# Refining a minibinder against a lipocalin-family lipoprotein

The target is a lipocalin-family outer membrane lipoprotein from Cytophagaceae, or possibly one domain of it. Its binding site combines a largely nonpolar helix with loops bearing aromatic residues, prolines and lysines.

Target sequence: MNRRKKQKIKETLTLSLGTIAAAGVTAGLVYLYKKNTDQWPPLDVASNVDLERYSGEWYEIARLPNWYEKHCYASKAHYSLNEDGTIKVVNTCKTDTEGESKSKEAVAWVVDPSDKARLKVQFFWPFTGDYNIIEVDPDYQYALVGTESRKYLWILSRKPELDLETTKSLVEKASQQGFNTIELIFAKNTFS

Starting binder, 63 residues: MKEMYRSLGQLGDIYLENYAELVQEYLLNPEKMSEEEFLEKSDAMLEGYIKLQKEIIEYYKSQ

Computed backbone of the complex, before any changes:
């Protein structure tokens, strides 16, 4: 598509945007109203999270279903701090076929510098989601992460496994905060 | 089939959540975001939504 044709299309859209823009704002406001009437209270998150200690590699022990991990197993994430204070995220998983690894980069950032347990992540452009550290081990060996909507949840560990007692404790904590833990998908061979 | 509809529903929820947040930012902080910037970000969200929707559909058509 050439530049002149693209610019002509944009100009035509601009001339008609008054009604379209108003409809879009109305749809957004209706969604916010409905969201507020169905909303859970804010998640209780971990205190005094140290993002330097949180950095490094995390294996996914369990997750609630999400479309972007649907055919992934042996999922893990690597977090590293950038010079500008954002967090580089590298998500790696194996697919069903041949055990081939795939990896995808994302960026995360803290919403409020006084609360480092609440982040935003852009897993795929242009959309962002929230990332809330509900619990992290005092020695940073495991973590429980979820979204305010209670639609997404992850149990993370520094090792590809996590002991059953700790896992049950994290699942119970998630259930108490409103997550539908019966739908959790556990990584194979992660319990010992 | 149910897996495709669930995936499309999740993408739709993500789109609506992000768009609503953009609208809120625009309405609450009009001095920080011009109408042109709002429309550019809105267009980017729609473009991203259409692209990801097509990818989901093509994946399930190939199964």
């Amino acid at each position: 598509m050439n530049r002149r044709k693209k610019q002509k299309i944009k100009e035509t859209l601009t001339l008609s945007l008054g009604t379209i823009a108003a409809a879009g704002v109305t749809a957004g406001l209706v969604y916010l109203y409905k969201k507020n009437t169905d909303q859970w209270p804010p998640l209780d998150v971990a205190s005094n999270v140290d993002l330097e200690r949180y950095s490094g590699e995390w294996y996914e022990i369990a997750r609630l279903p999400n479309w972007y991990e649907k055919h992934c197993y042996a999922s893990k994430a690597h977090y590293s701090l950038n010079e500008d204070g954002t967090i580089k995220v590298v998500n790696t998983c194996k697919t069903d076929t041949e055990g081939e690894s795939k990896s995808k980069e994302a960026v995360a950032w803290v919403v409020d510098p006084s609360d480092k347990a609440r982040l935003k992540v852009q897993f795929f452009w242009p959309f962002t989601g929230d990332y809330n550290i509900i619990e992290v081990d005092p020695d940073y060996q495991y973590a429980l992460v979820g979204t305010e909507s209670r639609k997404y949840l992850w149990i993370l560990s520094r090792k590809p496994e996590l002991d059953l007692e700790t896992t049950k404790s994290l699942v119970e904590k998630a259930s108490q905060q409103g997550f539908n833990t019966i739908e959790l998908i556990f990584a194979k061979n992660t319990f010992s | 089939m149910k897996e495709m509809y669930r995936s499309l529903g999740q993408l739709g929820d993500i789109y609506l959540e992000n768009y609503a947040e953009l609208v809120q930012e625009y309405l609450l902080n009009p001095e920080k975001m011009s109408e042109e910037e709002f429309l550019e970000k809105s267009d980017a969200m729609l473009e991203g939504y259409i692209k990801l929707q097509k990818e989901i559909i093509e994946y399930y058509k190939s199964q």

All structures and outcomes here are computed predictions, not measurements. Each design alters the baseline, the best binder so far, and its substitutions carry forward only if it comes out ahead.

## Design 1: R6Y and L27Y

In the binder's first helix, R6 touches target P65 and forms a salt bridge with E183, while L27 meets target L29. Changing both to tyrosine puts the design behind in the prediction. Neither ring finds a steady partner, and the binder sits differently. Either substitution could be responsible.

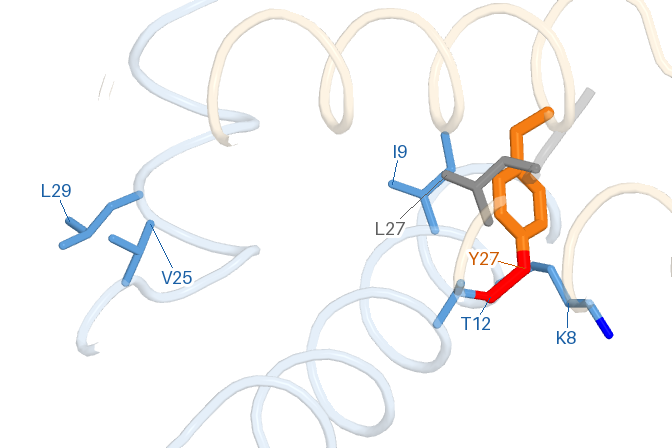
L27Y near target V25 and L29, with the old side chain gray, the new one orange and target residues blue. These views use one predicted model apiece and draw its polar contacts as dashes; some don't hold up in repeat predictions, and the text doesn't count them.

## Design 2: S7F and L52F

Binder S7 only grazes target W67, while L52, in the second helix, contacts target W67, F124 and F127. With phenylalanine at both positions, the design comes out ahead and becomes the baseline.

F7 lies against target P65, N66, W67 and K70, and F52 retains W67 and F124. The ring at position 7 plausibly covers loop surface that serine is too small to reach, although the two substitutions' effects cannot be separated.

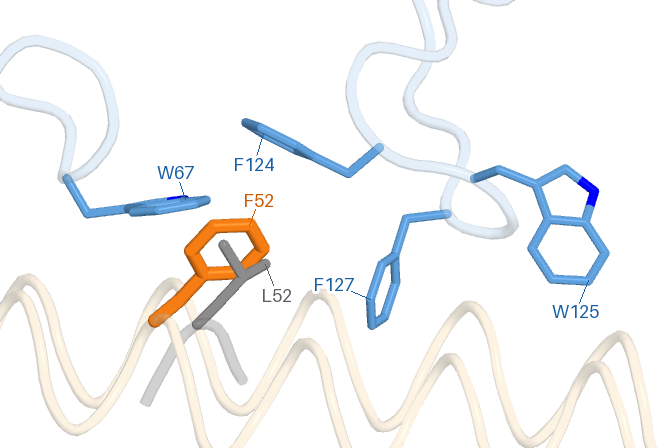
L52F beside target W67, F124 and F127.

## Design 3: R6L

Leucine replaces the arginine that reaches target P65 and E183. The prediction is essentially unchanged, so R6 stays. L6 loses the salt bridge and only brushes P65, suggesting that this charge pair contributes little.

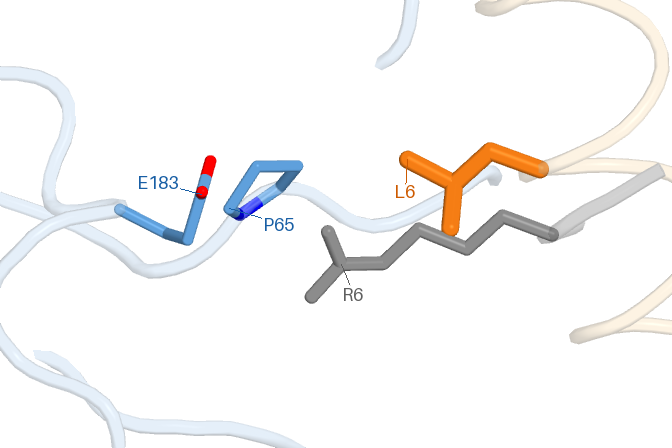
R6L with target P65 and E183.

## Design 4: Q24E and Y59F

Binder Q24 skims target L32, while Y59 rests against target K70 and H71 and hydrogen-bonds to the K70 backbone. The pair comes out ahead in the prediction, and both substitutions are kept.

E24 contacts L32 and forms a salt bridge with target K5, which may explain some of the gain. F59 still meets K70 and H71, so the tyrosine hydroxyl appears dispensable. Neither substitution is tested alone.

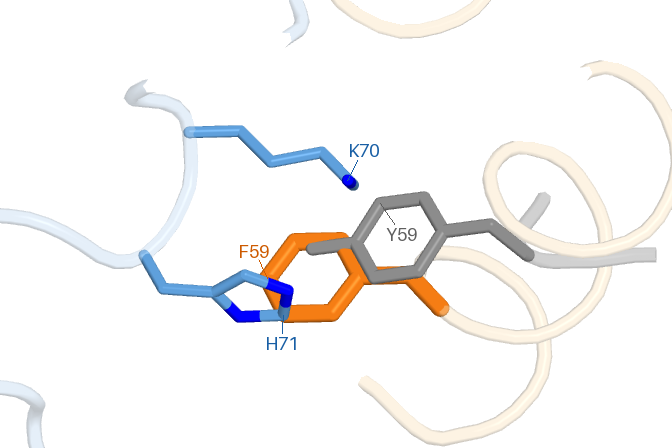
Y59F beside target K70 and H71.

## Design 5: L11F and I56S

Binder L11 and I56 both touch target W67, and I56 also reaches K70. This design falls far behind. F11 adds target F127, but S56 has no lasting contact, and binder F52 and F59 lose target F124 and K70, respectively. Small, polar serine may leave a gap, or the larger F11 may crowd its neighbors.

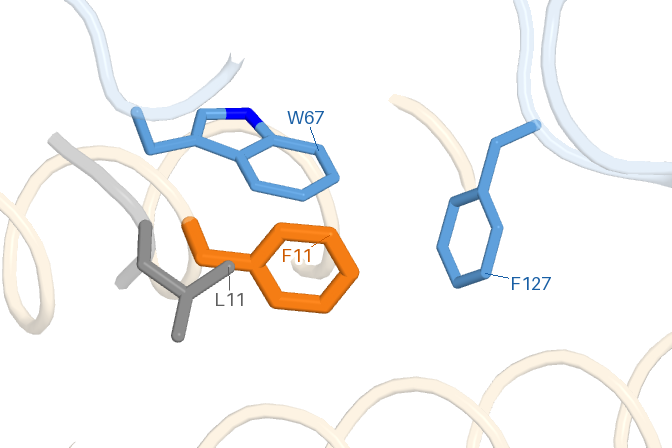
L11F near target W67 and F127.

## Design 6: E24S and F59M

In the baseline, E24 engages target K5 and L32, and F59 meets target K70 and H71. The prediction places the variant behind. S24 loses its partners, M59 exchanges H71 for target W67, and the binder shifts. Losing the charge, the flat ring or both probably accounts for the decline.

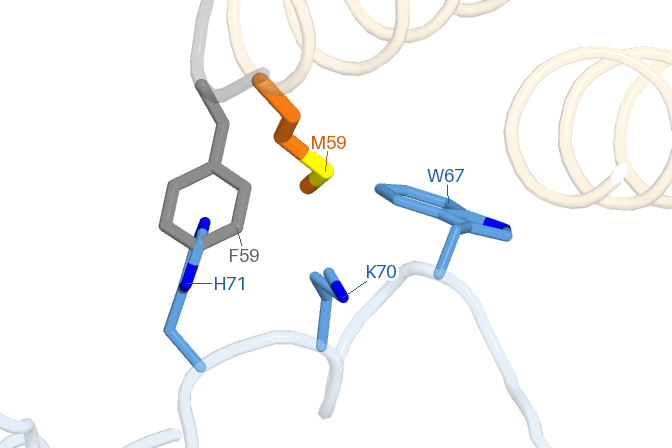
F59M with target W67, K70 and H71.

## Design 7: M45H

M45, in the binder's second helix, lies against target P126 and F127. Histidine here comes out behind. It keeps both partners, but binder K41 and A44 lose contacts with the same loop. A rigid, polar ring may fit this nonpolar surface less well than flexible methionine.

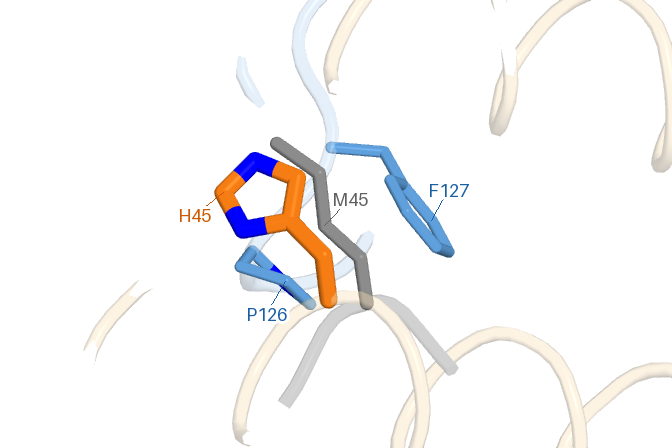
M45H beside target P126 and F127.

## Design 8: N18W and I56Q

Binder N18 touches target F127 and hydrogen-bonds to the T128 backbone, while I56 contacts target W67 and K70. The design lands far behind in the prediction. The binder cannot be placed reliably, so new contacts are unknown. Bulk at position 18 and polarity at 56 are both possible causes.

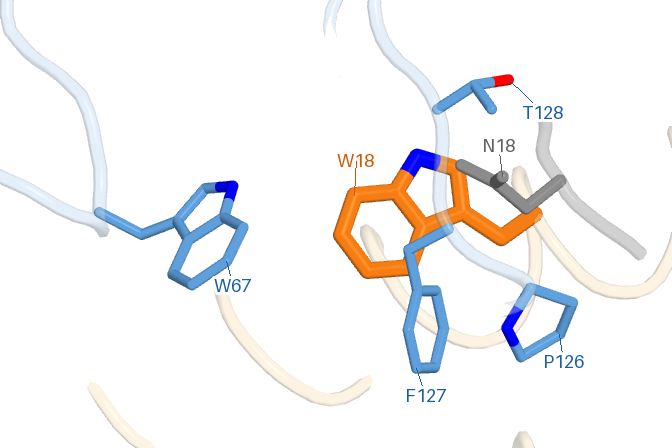
N18W near target P126, F127 and T128.

## Design 9: Y60N

Y60, near the binder's C-terminus, makes only glancing contact with target K70. With asparagine, the design comes out behind. N60 has no steady partner, and distant binder K41 loses target W125 and P126. The local contacts do not explain the result, though asparagine is generally a poor helix former.

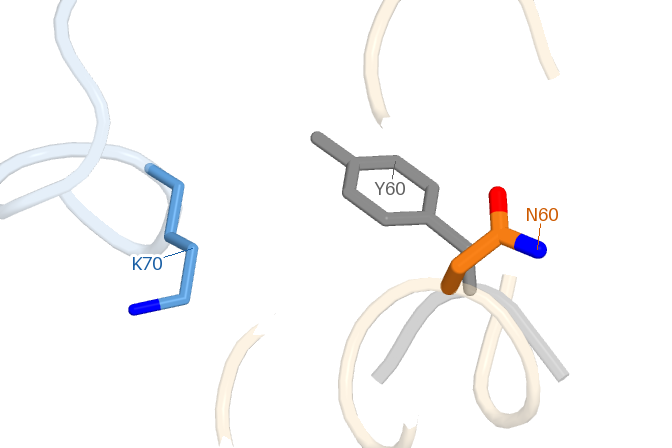
Y60N with target K70.

## Design 10: Y15R

Binder Y15 rests against target F127. Arginine leaves the design far behind, with no dependable model of how it docks. A flexible, charged side chain probably substitutes poorly for a ring beside this hydrophobic residue.

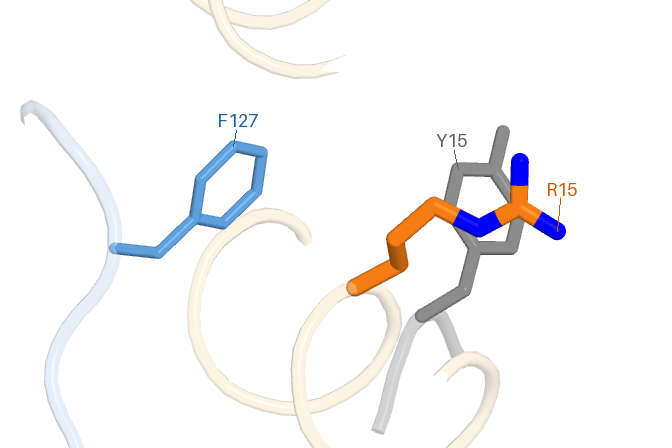
Y15R beside target F127.

## Design 11: N18W

Here the only residue changed is binder N18, the partner of target F127 and the T128 backbone. The design comes out far behind, and its placement is uncertain. N18W is thus damaging even without I56Q, probably because tryptophan is too large to reproduce asparagine's close backbone hydrogen bond.

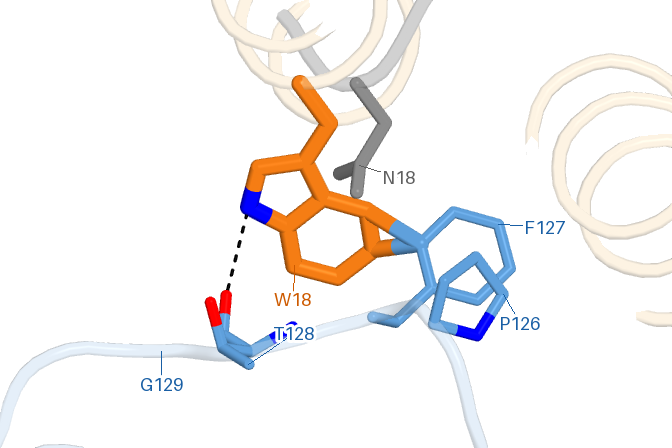
N18W with the target segment from P126 to G129.

## Design 12: E21P and F52L

Binder E21 lightly touches target K120 and T128, while F52 contacts target W67 and F124. In the prediction, this pair falls far behind. P21 meets target Y33, and L52 recovers its starting contacts, but binder L11 and K41 lose theirs. Proline lacks the backbone hydrogen that a helix needs and may distort the first helix, though the reversion at 52 could also contribute.

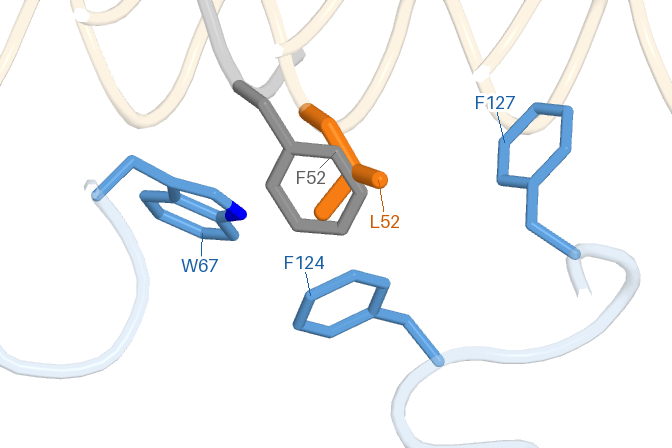
F52L near target W67, F124 and F127.

## Design 13: Y19W

Binder Y19 lies over G24 and G28 of the target helix, hydrogen-bonding to the G24 backbone. Tryptophan comes out about level and is not adopted. It loses G28 but preserves the contact and hydrogen bond with G24, suggesting that either ring suits the flat surface left by glycines.

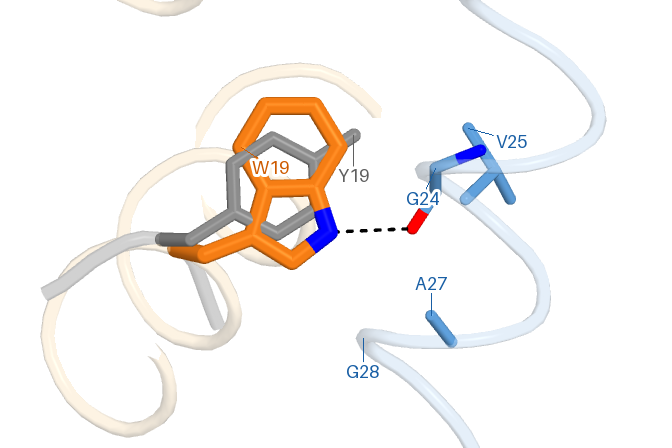
Y19W beside target G24, V25, A27 and G28.

## Design 14: L28D and K41V

Binder L28 touches target K8, and K41 lies along target W125 and P126. The variant comes out far behind. No trustworthy arrangement emerges, so contacts cannot supply the reason. Both replacements are less favorable in helices, and valine may be too short to reach the loop.

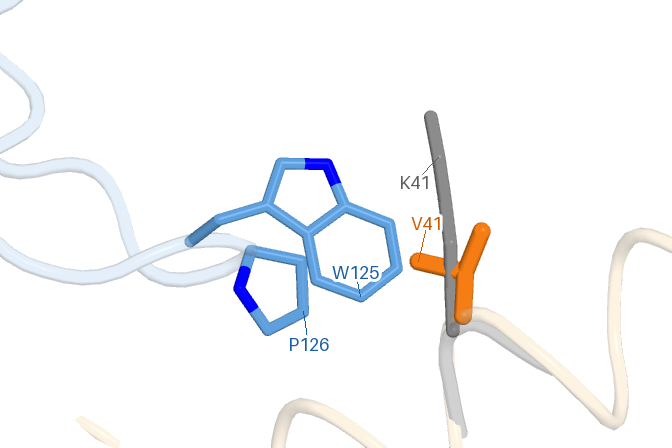
K41V near target W125 and P126, with the variant overlaid on the baseline's pose.

## Design 15: F52W and Y60F

Binder F52 meets target W67 and F124, while Y60 brushes target K70. The prediction is roughly a tie, and the baseline stands. W52 exchanges W67 for target F127, and F60 grazes W67. Binder F59 gains W67 as L11 and I14 lose it, so gains and losses may cancel.

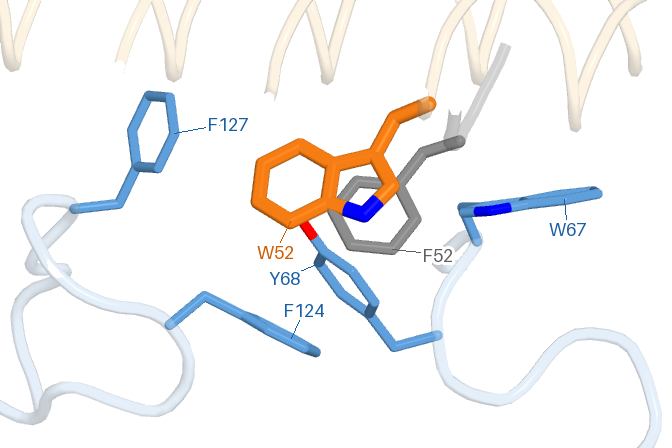
F52W among target W67, Y68, F124 and F127.

## Design 16: I14F

I14, in the binder's first helix, contacts target W67 and F127. Phenylalanine comes out ahead in the prediction and joins the baseline.

F14 keeps both partners and adds target T128. Binder Q10 also gains packing against W67, and F52 against F127. The larger ring probably fills the space between the target's aromatic loops more completely, and here the gain belongs to a single substitution.

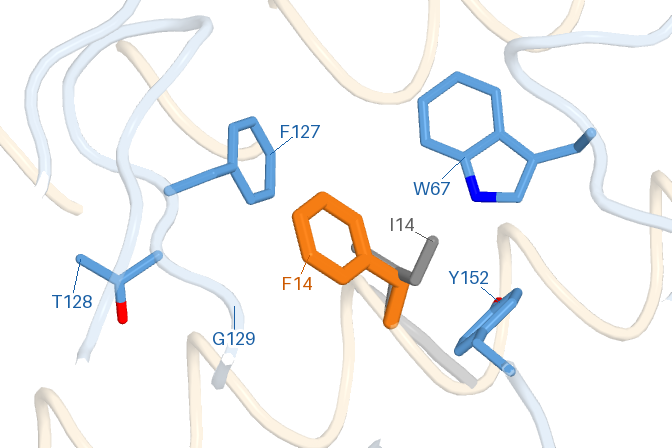
I14F among target W67, F127, T128 and Y152.

## Design 17: A44P

Binder A44 sits against target W125 and P126. Proline puts the design behind. P44 retains only W125, which binder E40 now loses, consistent with a local distortion of the second helix.

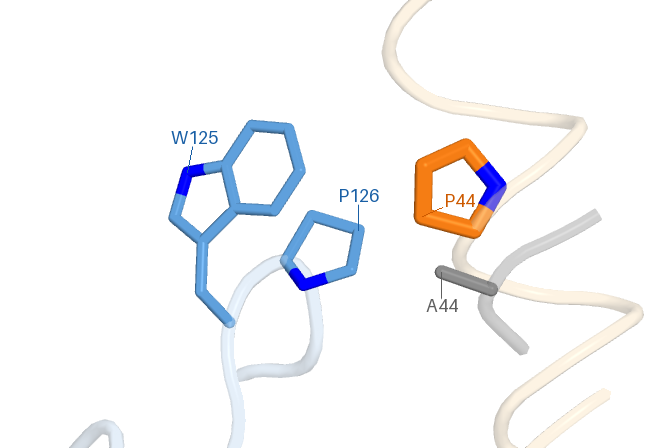
A44P beside target W125 and P126.

## Design 18: L11I and D13T

Binder L11 touches target W67, and D13 forms a salt bridge with target K151. The design comes out about even, so neither substitution is kept. I11 retains W67, T13 scarcely reaches K151, and the binder shifts. A new hydrogen bond from binder E35 to target S16 may help offset the lost salt bridge and some lost packing.

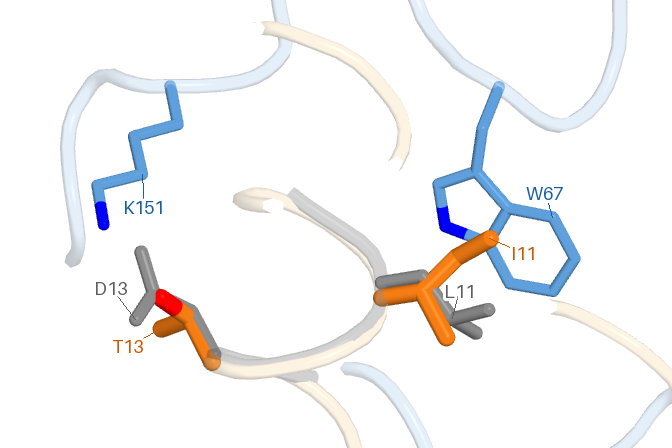
D13T and L11I with target K151 and W67.

## What the target wants from a binder

Design 16 is the best overall, carrying S7F, I14F, Q24E, L52F and Y59F. It comes out far ahead of the starting binder in the prediction, with a confidently modeled interface.

Final sequence: MKEMYRFLGQLGDFYLENYAELVEEYLLNPEKMSEEEFLEKSDAMLEGYIKFQKEIIEFYKSQ

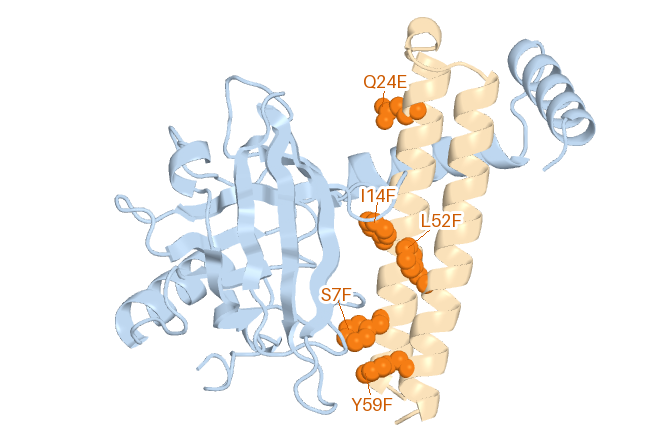
The final complex, with the target pale blue, the binder pale orange and side chains that differ from the start as orange spheres.

The predictions favor hydrophobic coverage of the target loops around W67 and F127. On the binder, this means phenylalanine at 7, 14, 52 and 59, with the clearest evidence at 14, supported by a ring at 15 and nonpolar side chains at 11, 44, 45 and 56. They also favor compact N18 for its hydrogen bond to the target backbone. Along the target helix, binder position 19 accepts tyrosine or tryptophan. Glutamate appears useful at 24, although its salt bridge to target K5 is absent from the final model.

The salt bridges from binder positions 6 and 13 appear replaceable. The predictions discourage tryptophan at 18, arginine at 15, histidine at 45, asparagine at 60 and proline within the helices. Polar residues at 56, and aspartate at 28 with valine at 41, also look unfavorable, though that evidence comes only from paired substitutions.